# Side-chain changes in a nanobody against the molybdopterin synthase sulfur carrier subunit

The target was the bacterial molybdopterin synthase sulfur carrier subunit, a small protein that supplies sulfur for molybdenum cofactor synthesis.

Target sequence: MHVTVRLFARLRELTGAAELTRELPDGATVGAAWESLARDFPSLTAYTASVSCAVNEEYSRPSHRLEDGDEIAFLPPVSGG

Starting nanobody sequence: QVQLQESGGGLVQPGGSLRLSCAASGRTSSIYPTSWFRQAPGKEREFVATAVVRSGRTFYADSVQGRFTVSRDNAKNTVYLQMNSLKPEDTAVYYCAITVELRRDRYRAYWGQGTQVTVSS

Folding the sequences together gives this model.
């Protein structure tokens, strides 16, 4: 299946990409999408414990199961340094 | 197609300094963030630092903030990690990783083989 991943704030800066099309196995979760992305962009691993997820503009847990054509947003925590 | 070579590791006393280098070779049509990771024996690999090509911004793990500095020499396709005020807890194998855009929306991470840093009296 194919999903659109949108990256915001520092995640966009760390990857240099605001939006990516990702291919995932059917039945993949939001968490699996993050892990796949972090495999290709190792700099993202620093945010694995703190990243927030939304699917089709609704807040989602990492266990949420994705469907073909879904749009996933990953957002870093808002806390400053 | 892309190859990474770390160098600069070694044995150093507490409080000393080392400078690691990560040189990229091969076809790199664009170079995305270069990151440093480390793995101590019996521990999981952990993030150390990242240099973002486009903005020039840098990001550091809390444990190295203020002691380590990452920098980039684009002419040589090389990223450096300057490690100052080294502590025994910094002992690890250090790896660099780079993300390369192979074609539109196709990315791949490449990892070096690692270089050993040992901080001991």
């Amino acid at each position: 299946m194919h999903v659109t991943v949108r990256l915001f704030a520092r995640l966009r800066e760390l990857t240099g990409a605001a939006e990516l099309t990702r291919e995932l196995p059917d039945g993949a979760t939001v968490g699996a999408a993050w892990e796949s992305l972090a495999r290709d962009f190792p700099s993202l691993t620093a945010y694995t414990a703190s990243v927030s997820c939304a699917v089709n503009e609704e807040y989602s847990r990492p266990s949420h199961r994705l469907e073909d054509g879904d749009e996933i947003a990953f957002l870093p925590p808002v806390s400053g340094g | 197609q892309v190859q990474l070579q770390e160098s600069g590791g070694g044995l150093v006393q507490p409080g000393g300094s080392l400078r690691l280098s990560c040189a990229a070779s091969g076809r790199t049509s664009s170079i995305y963030p270069t990151s440093w990771f480390r793995q101590a024996p019996g521990k999981e690999r952990e993030f150390v630092a990242t240099a973002v090509v486009r903005s020039g911004r840098t990001f550091y793990a809390d444990s190295v903030q203020g002691r380590f500095t990452v920098s980039r020499d684009n002419a040589k396709n090389t990223v450096y990690l300057q490690m100052n005020s080294l502590k025994p807890e910094d002992t690890a194998v250090y790896y660099c990783a780079i993300t390369v855009e192979l074609r539109r929306d196709r990315y791949r991470a490449y990892w070096g083989q690692g270089t050993q840093v040992t901080v001991s009296s």

The site on the target was largely helical. It combined the hydrophobic Leu14, Leu20, Phe41 and Pro42 with the polar Thr15 and Ser43 and the charged Arg10, Glu13 and Asp40. The binder covered it with all three CDR loops and several framework residues.

All structures and outcomes here were computed, and none was tested experimentally. Each step was compared with the baseline, the best design up to that point. Numbering runs sequentially along each chain, without an antibody numbering scheme.

1. Applied to the starting binder, P33I was predicted to be highly beneficial for binding. In CDR1, Pro33 had rested on target Leu14 and Thr15, whereas Ile33 met Thr15 and Phe41, plausibly suiting the aromatic ring. Binder Tyr32 gained hydrogen bonds to the target backbone at Thr15 and Gly16, and binder Asp105 gained one at Thr21. Some CDR2 packing was lost, but this became the baseline.

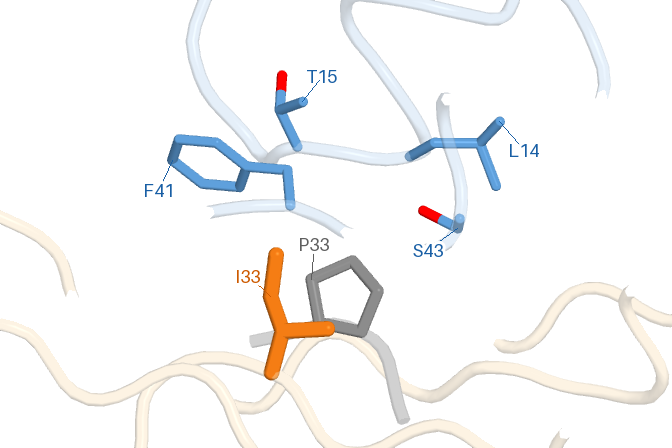
P33I with target Leu14, Thr15, Phe41 and Ser43, showing the old side chain in gray, the new one in orange and target residues in blue. Dashes in these pictures mark polar contacts in a single prediction; the text follows the consensus of the predictions, so the two can differ.

2. The interface after S35D was plausibly more stable, and the change was kept. Ser35 in CDR1 had no consistent target contact, and Asp35 only grazed target Pro42 and Ser43. Binder Tyr32 gained packing on target Gly16, so the benefit may have been indirect.

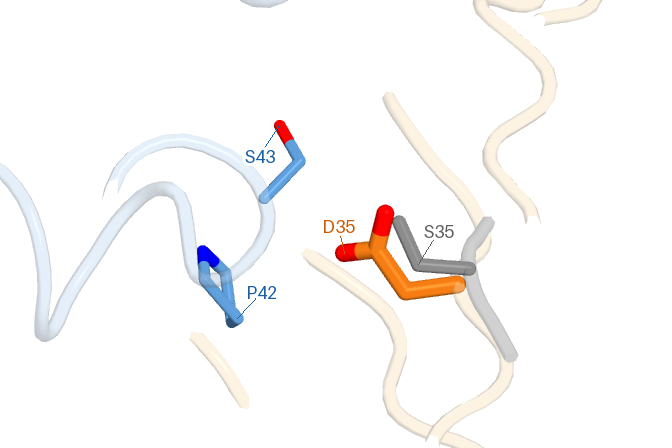
S35D with target Pro42 and Ser43.

3. Put simply, I33T was expected to make the binder stick less tightly, and Ile33 stayed. The smaller, more polar threonine only brushed target Leu14, Thr15 and Phe41, where isoleucine had packed against the last two. Binder Asp105 also lost its hold on target Leu20 and Thr21.

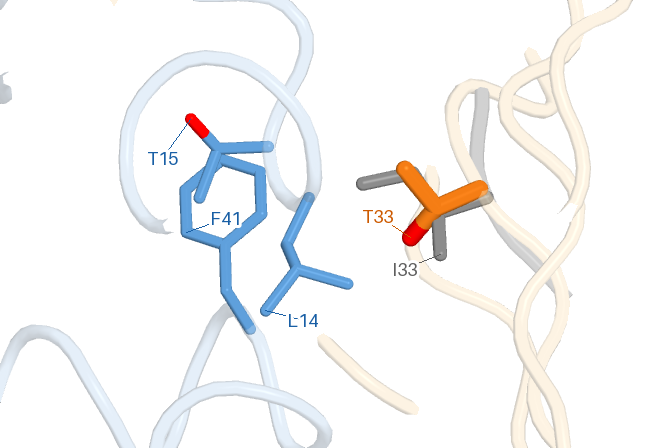
I33T with target Leu14, Thr15 and Phe41.

4. T50K was predicted to be severely detrimental to binding and was discarded. Thr50 in CDR2 had lain against target Leu14, but the lysine variant could not be placed reliably on the target. A long, charged side chain probably fitted poorly beside that leucine.

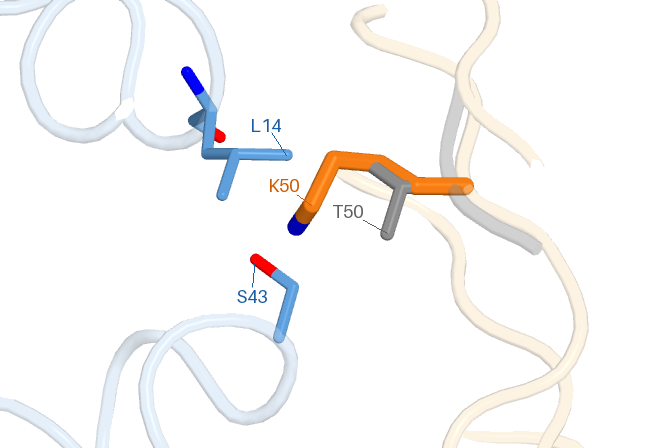
T50K with target Leu14 and Ser43, the variant overlaid on the earlier design's pose.

5. After D35F, the modelled interface was much less stable, so Asp35 remained. Phenylalanine packed against target Pro42 and Ser43, which aspartate had hardly reached. However, binder Tyr32 lost its hydrogen bond to target Thr15, binder Val52 left target Leu14, and the salt bridge from binder Arg57 to target Glu13 broke. The ring may have wedged the surfaces apart.

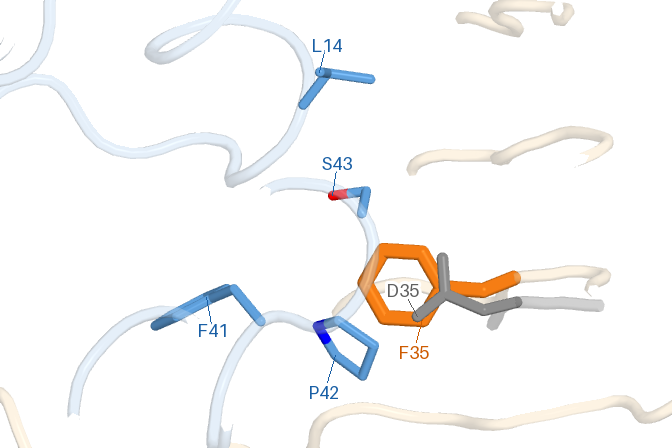
D35F with target Leu14, Phe41, Pro42 and Ser43.

6. D35V was expected to loosen the binder's grip greatly and was also dropped. Valine packed on target Ser43, with no losses seen elsewhere. The contacts did not explain the penalty, though they suggested that bulk was not the only concern at this position.

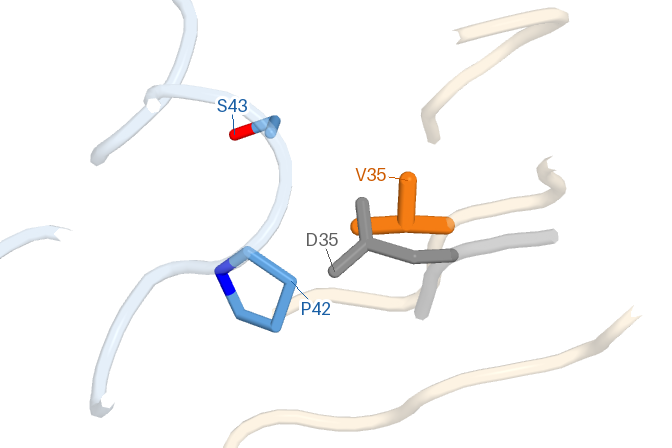
D35V with target Pro42 and Ser43.

7. Applied together, I33T+R54S were predicted to be detrimental, and neither was kept. Thr33 retained target Thr15 but lost Phe41. In CDR2, Arg54 had made no lasting contact, and Ser54 merely skimmed target Gly16. Binder Tyr32 and Asp105 lost their hydrogen bonds to target Thr15 and Thr21. The result resembled I33T alone, with no sign of rescue by serine.

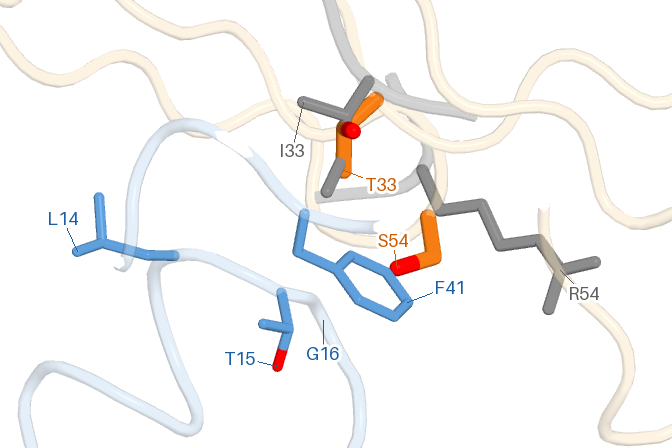
I33T+R54S with target Leu14, Thr15, Gly16 and Phe41.

8. The interface after Y107R was plausibly far less stable, leaving the baseline unchanged. Tyr107 in CDR3 had spanned target Leu20 and Phe41, while arginine reached only Phe41. Binder Asp105 and Tyr32 lost contacts too. A flexible, charged chain seemed a poor substitute for a ring on this hydrophobic patch.

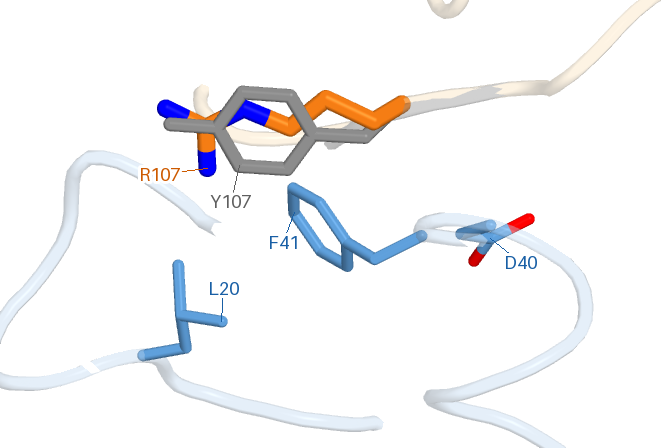
Y107R with target Leu20, Asp40 and Phe41.

9. A109Y was expected to make the binder stick far less tightly and was rejected. Ala109 in CDR3 had sat against target Asp40 and Pro42. With tyrosine, no dependable binding arrangement emerged, suggesting too little room for a ring.

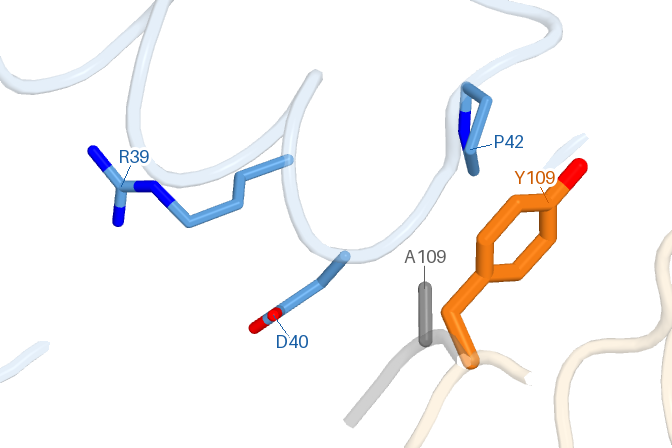
A109Y with target Arg39, Asp40 and Pro42.

10. Y32A+I33T was predicted to be beneficial for binding and became the baseline. Alanine gave up Tyr32's hydrogen bonds to the target backbone at Thr15 and Gly16, and its packing on Gly16 and Phe41. Yet Thr33 now packed on Thr15 and Phe41 as isoleucine had, and binder Tyr107 gained target Asp40. Since I33T alone had fared worse, removing the neighboring ring may have let threonine settle. Y32A was never tried alone.

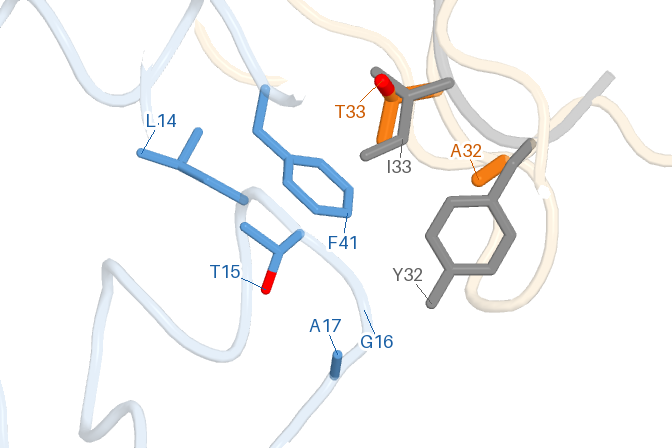
Y32A+I33T with target Leu14, Thr15, Gly16, Ala17 and Phe41.

11. With T50F+Y107I, the computed interface was much less stable, and the pair was discarded. Thr50 had contacted target Leu14 and Ser43, and Tyr107 had covered Leu20, Asp40 and Phe41. The variant had no trustworthy placement, so crowding at position 50 could not be separated from loss of the ring at 107.

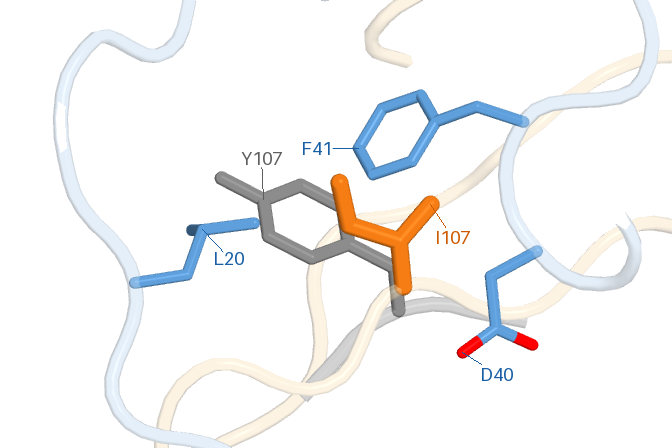
Y107I with target Leu20, Asp40 and Phe41, the variant overlaid on the earlier design's pose.

12. Put simply, R108S was predicted to leave the binder sticking about as before, and it was not adopted. Both side chains at this CDR3 position made only glancing contact with target Asp40. Arginine's opposite charge apparently contributed little.

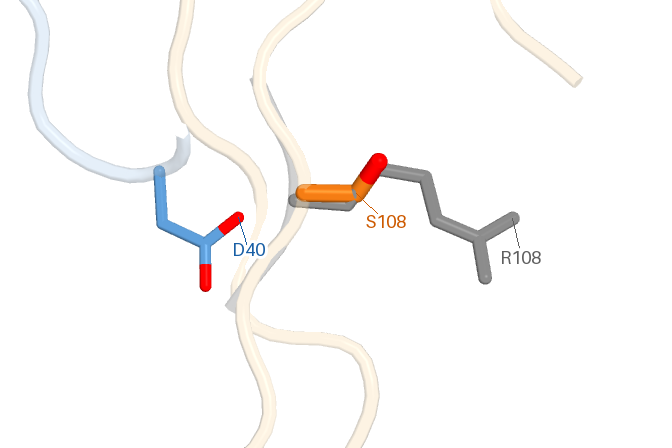
R108S with target Asp40.

13. Applied to this binder, T33E was predicted to be detrimental, so Thr33 stayed. Glutamate kept target Phe41 and hydrogen-bonded to both the side chain and backbone of Ser43, but lost Thr15. The new bonds perhaps could not repay that loss and the cost of burying a charge.

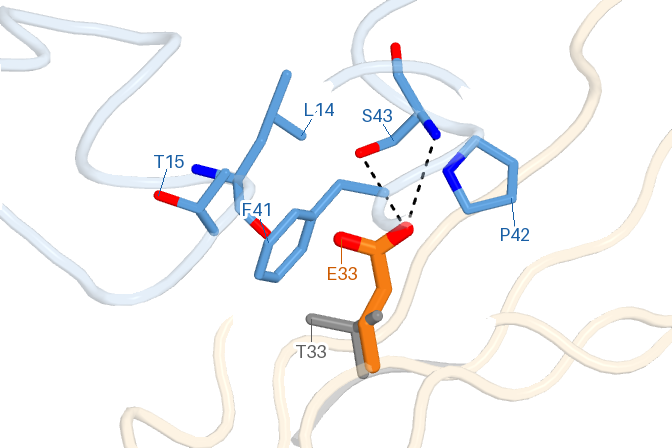
T33E with target Leu14, Thr15, Phe41, Pro42 and Ser43.

14. The interface after D35P was plausibly far less stable, and Asp35 was retained. Proline kept only a faint contact with target Ser43. Binder Asp105 gained a hydrogen bond to target Thr21, but binder Thr50 lost target Leu14. Proline, which lacks a backbone NH, may have distorted the binder locally.

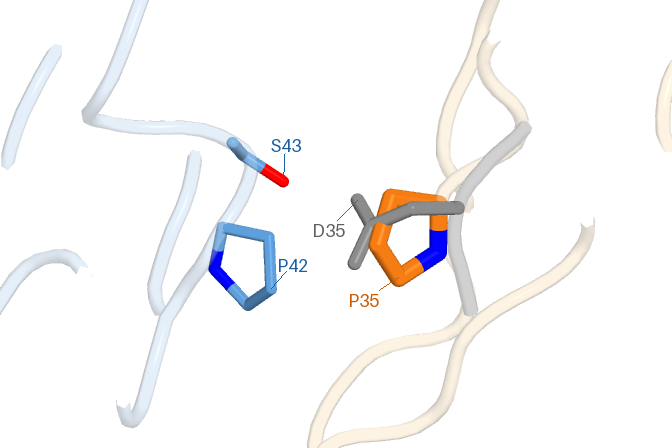
D35P with target Pro42 and Ser43.

15. D105M was expected to weaken the binder's hold and was not kept. Asp105 in CDR3 had packed on target Leu20 and Thr21 and hydrogen-bonded to the Thr21 backbone. Methionine packed on Glu19 and Leu20, bonding to Thr21 through its own backbone. Binder Ala109 gained a hydrogen bond to target Asp40, but binder Thr50 lost Leu14 and Tyr107 lost Asp40. The short, polar residue seemed to suit this strand better.

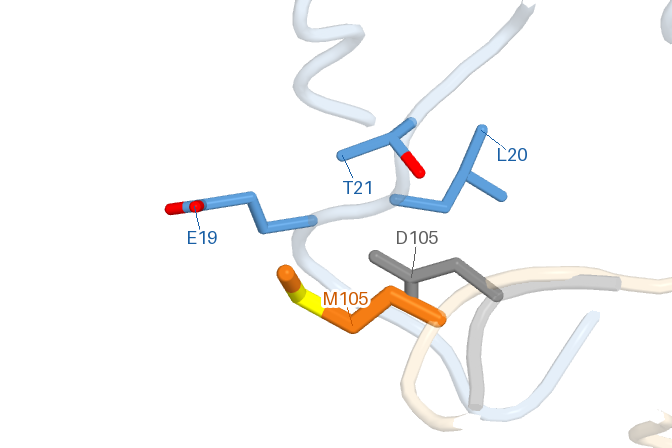
D105M with target Glu19, Leu20 and Thr21.

16. T33I+T50Q was predicted to be very harmful to binding and was dropped. The threonines had contacted target Thr15 and Phe41, and Leu14 and Ser43, respectively, while the variant's placement was uncertain. Glutamine was the likelier cause, given the earlier results at both positions, but neither change was isolated.

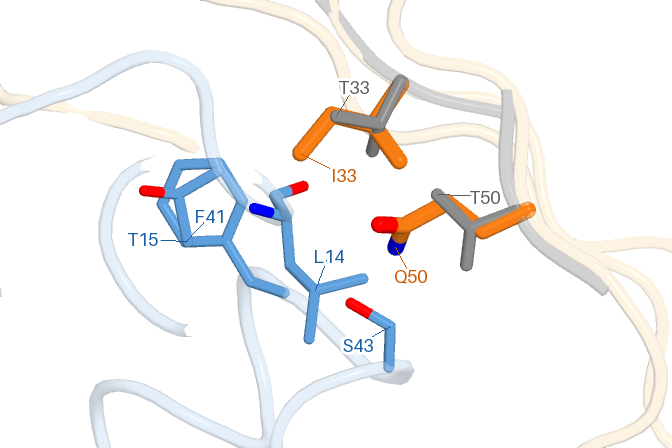
T33I+T50Q with target Leu14, Thr15, Phe41 and Ser43, the variant overlaid on the earlier design's pose.

17. After F59L, the modelled interface was less stable, so Phe59 remained. This CDR2 ring had covered target Arg10, Glu13 and Leu14, whereas leucine missed Glu13. The broader aromatic face probably covered the helix better.

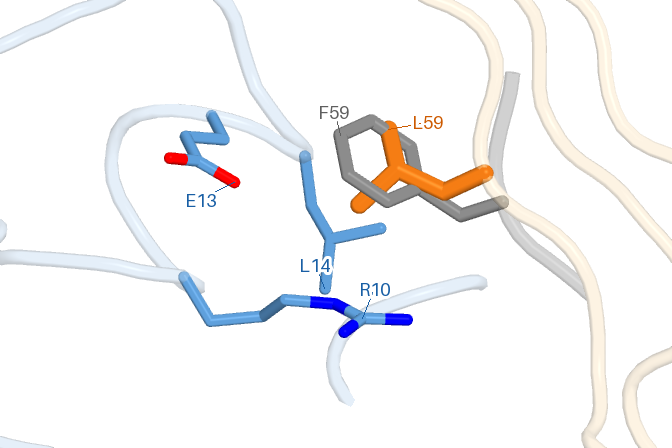
F59L with target Arg10, Glu13 and Leu14.

18. T33A+V52D was expected to make the binder stick much less tightly and was rejected. Thr33 had packed on target Thr15 and Phe41, and Val52 in CDR2 on Leu14. The variant yielded no convincing complex. Alanine may have left a gap, or aspartate may have been ill suited beside target Leu14 and the acidic Glu13.

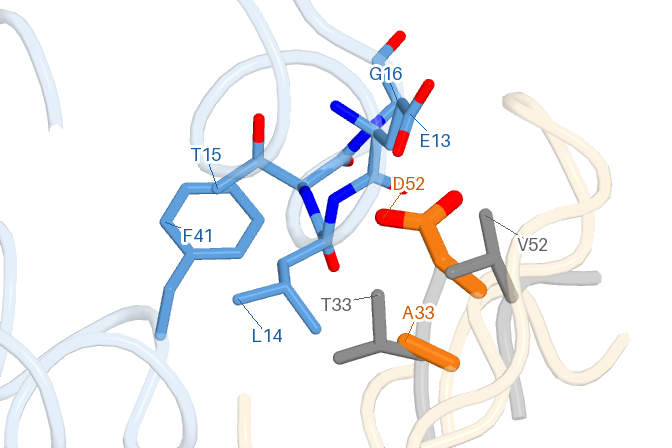
T33A+V52D with target Glu13, Leu14, Thr15, Gly16 and Phe41, the variant overlaid on the earlier design's pose.

The best design came from step 10 and differed from the start by Y32A+P33T+S35D. It was predicted to bind far better than the starting nanobody, with a confidently modelled interface.

Final sequence: QVQLQESGGGLVQPGGSLRLSCAASGRTSSIATTDWFRQAPGKEREFVATAVVRSGRTFYADSVQGRFTVSRDNAKNTVYLQMNSLKPEDTAVYYCAITVELRRDRYRAYWGQGTQVTVSS

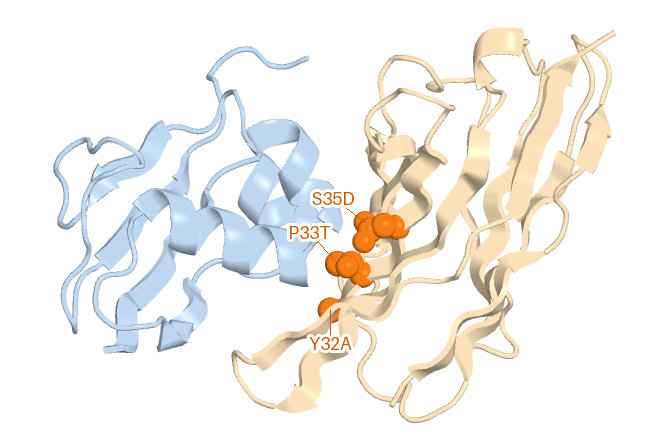
The final complex, with the target in pale blue, the binder in pale orange and side chains differing from the start as orange spheres.

For this target, the predictions favored close coverage of Leu14, Leu20, Phe41 and Pro42. Aromatic rings suited binder position 107, over Leu20 and Phe41, and position 59, over the Arg10 to Leu14 helix. Compact residues suited the apparently tight spots, with Thr50 and Val52 at target Leu14 and Ala109 at Asp40 and Pro42. Position 33 favored a branched, uncharged residue against target Thr15 and Phe41: isoleucine beside Tyr32, or better, threonine beside Ala32.

Aspartate was preferred at binder position 105, by the target Thr21 backbone, and at 35, despite little direct contact. The final model also retained binder Arg57's salt bridge to target Glu13, Thr99's hydrogen bond to the Asp40 backbone, and framework packing by Phe37 and Trp111 on Pro42 and Phe47 on Ser43.

The predictions argued against larger residues at binder positions 50 and 109, nonpolar ones at 35, and the charges tried at 33 and 107. They also showed that a side chain could gain contacts of its own while the design as a whole fared worse.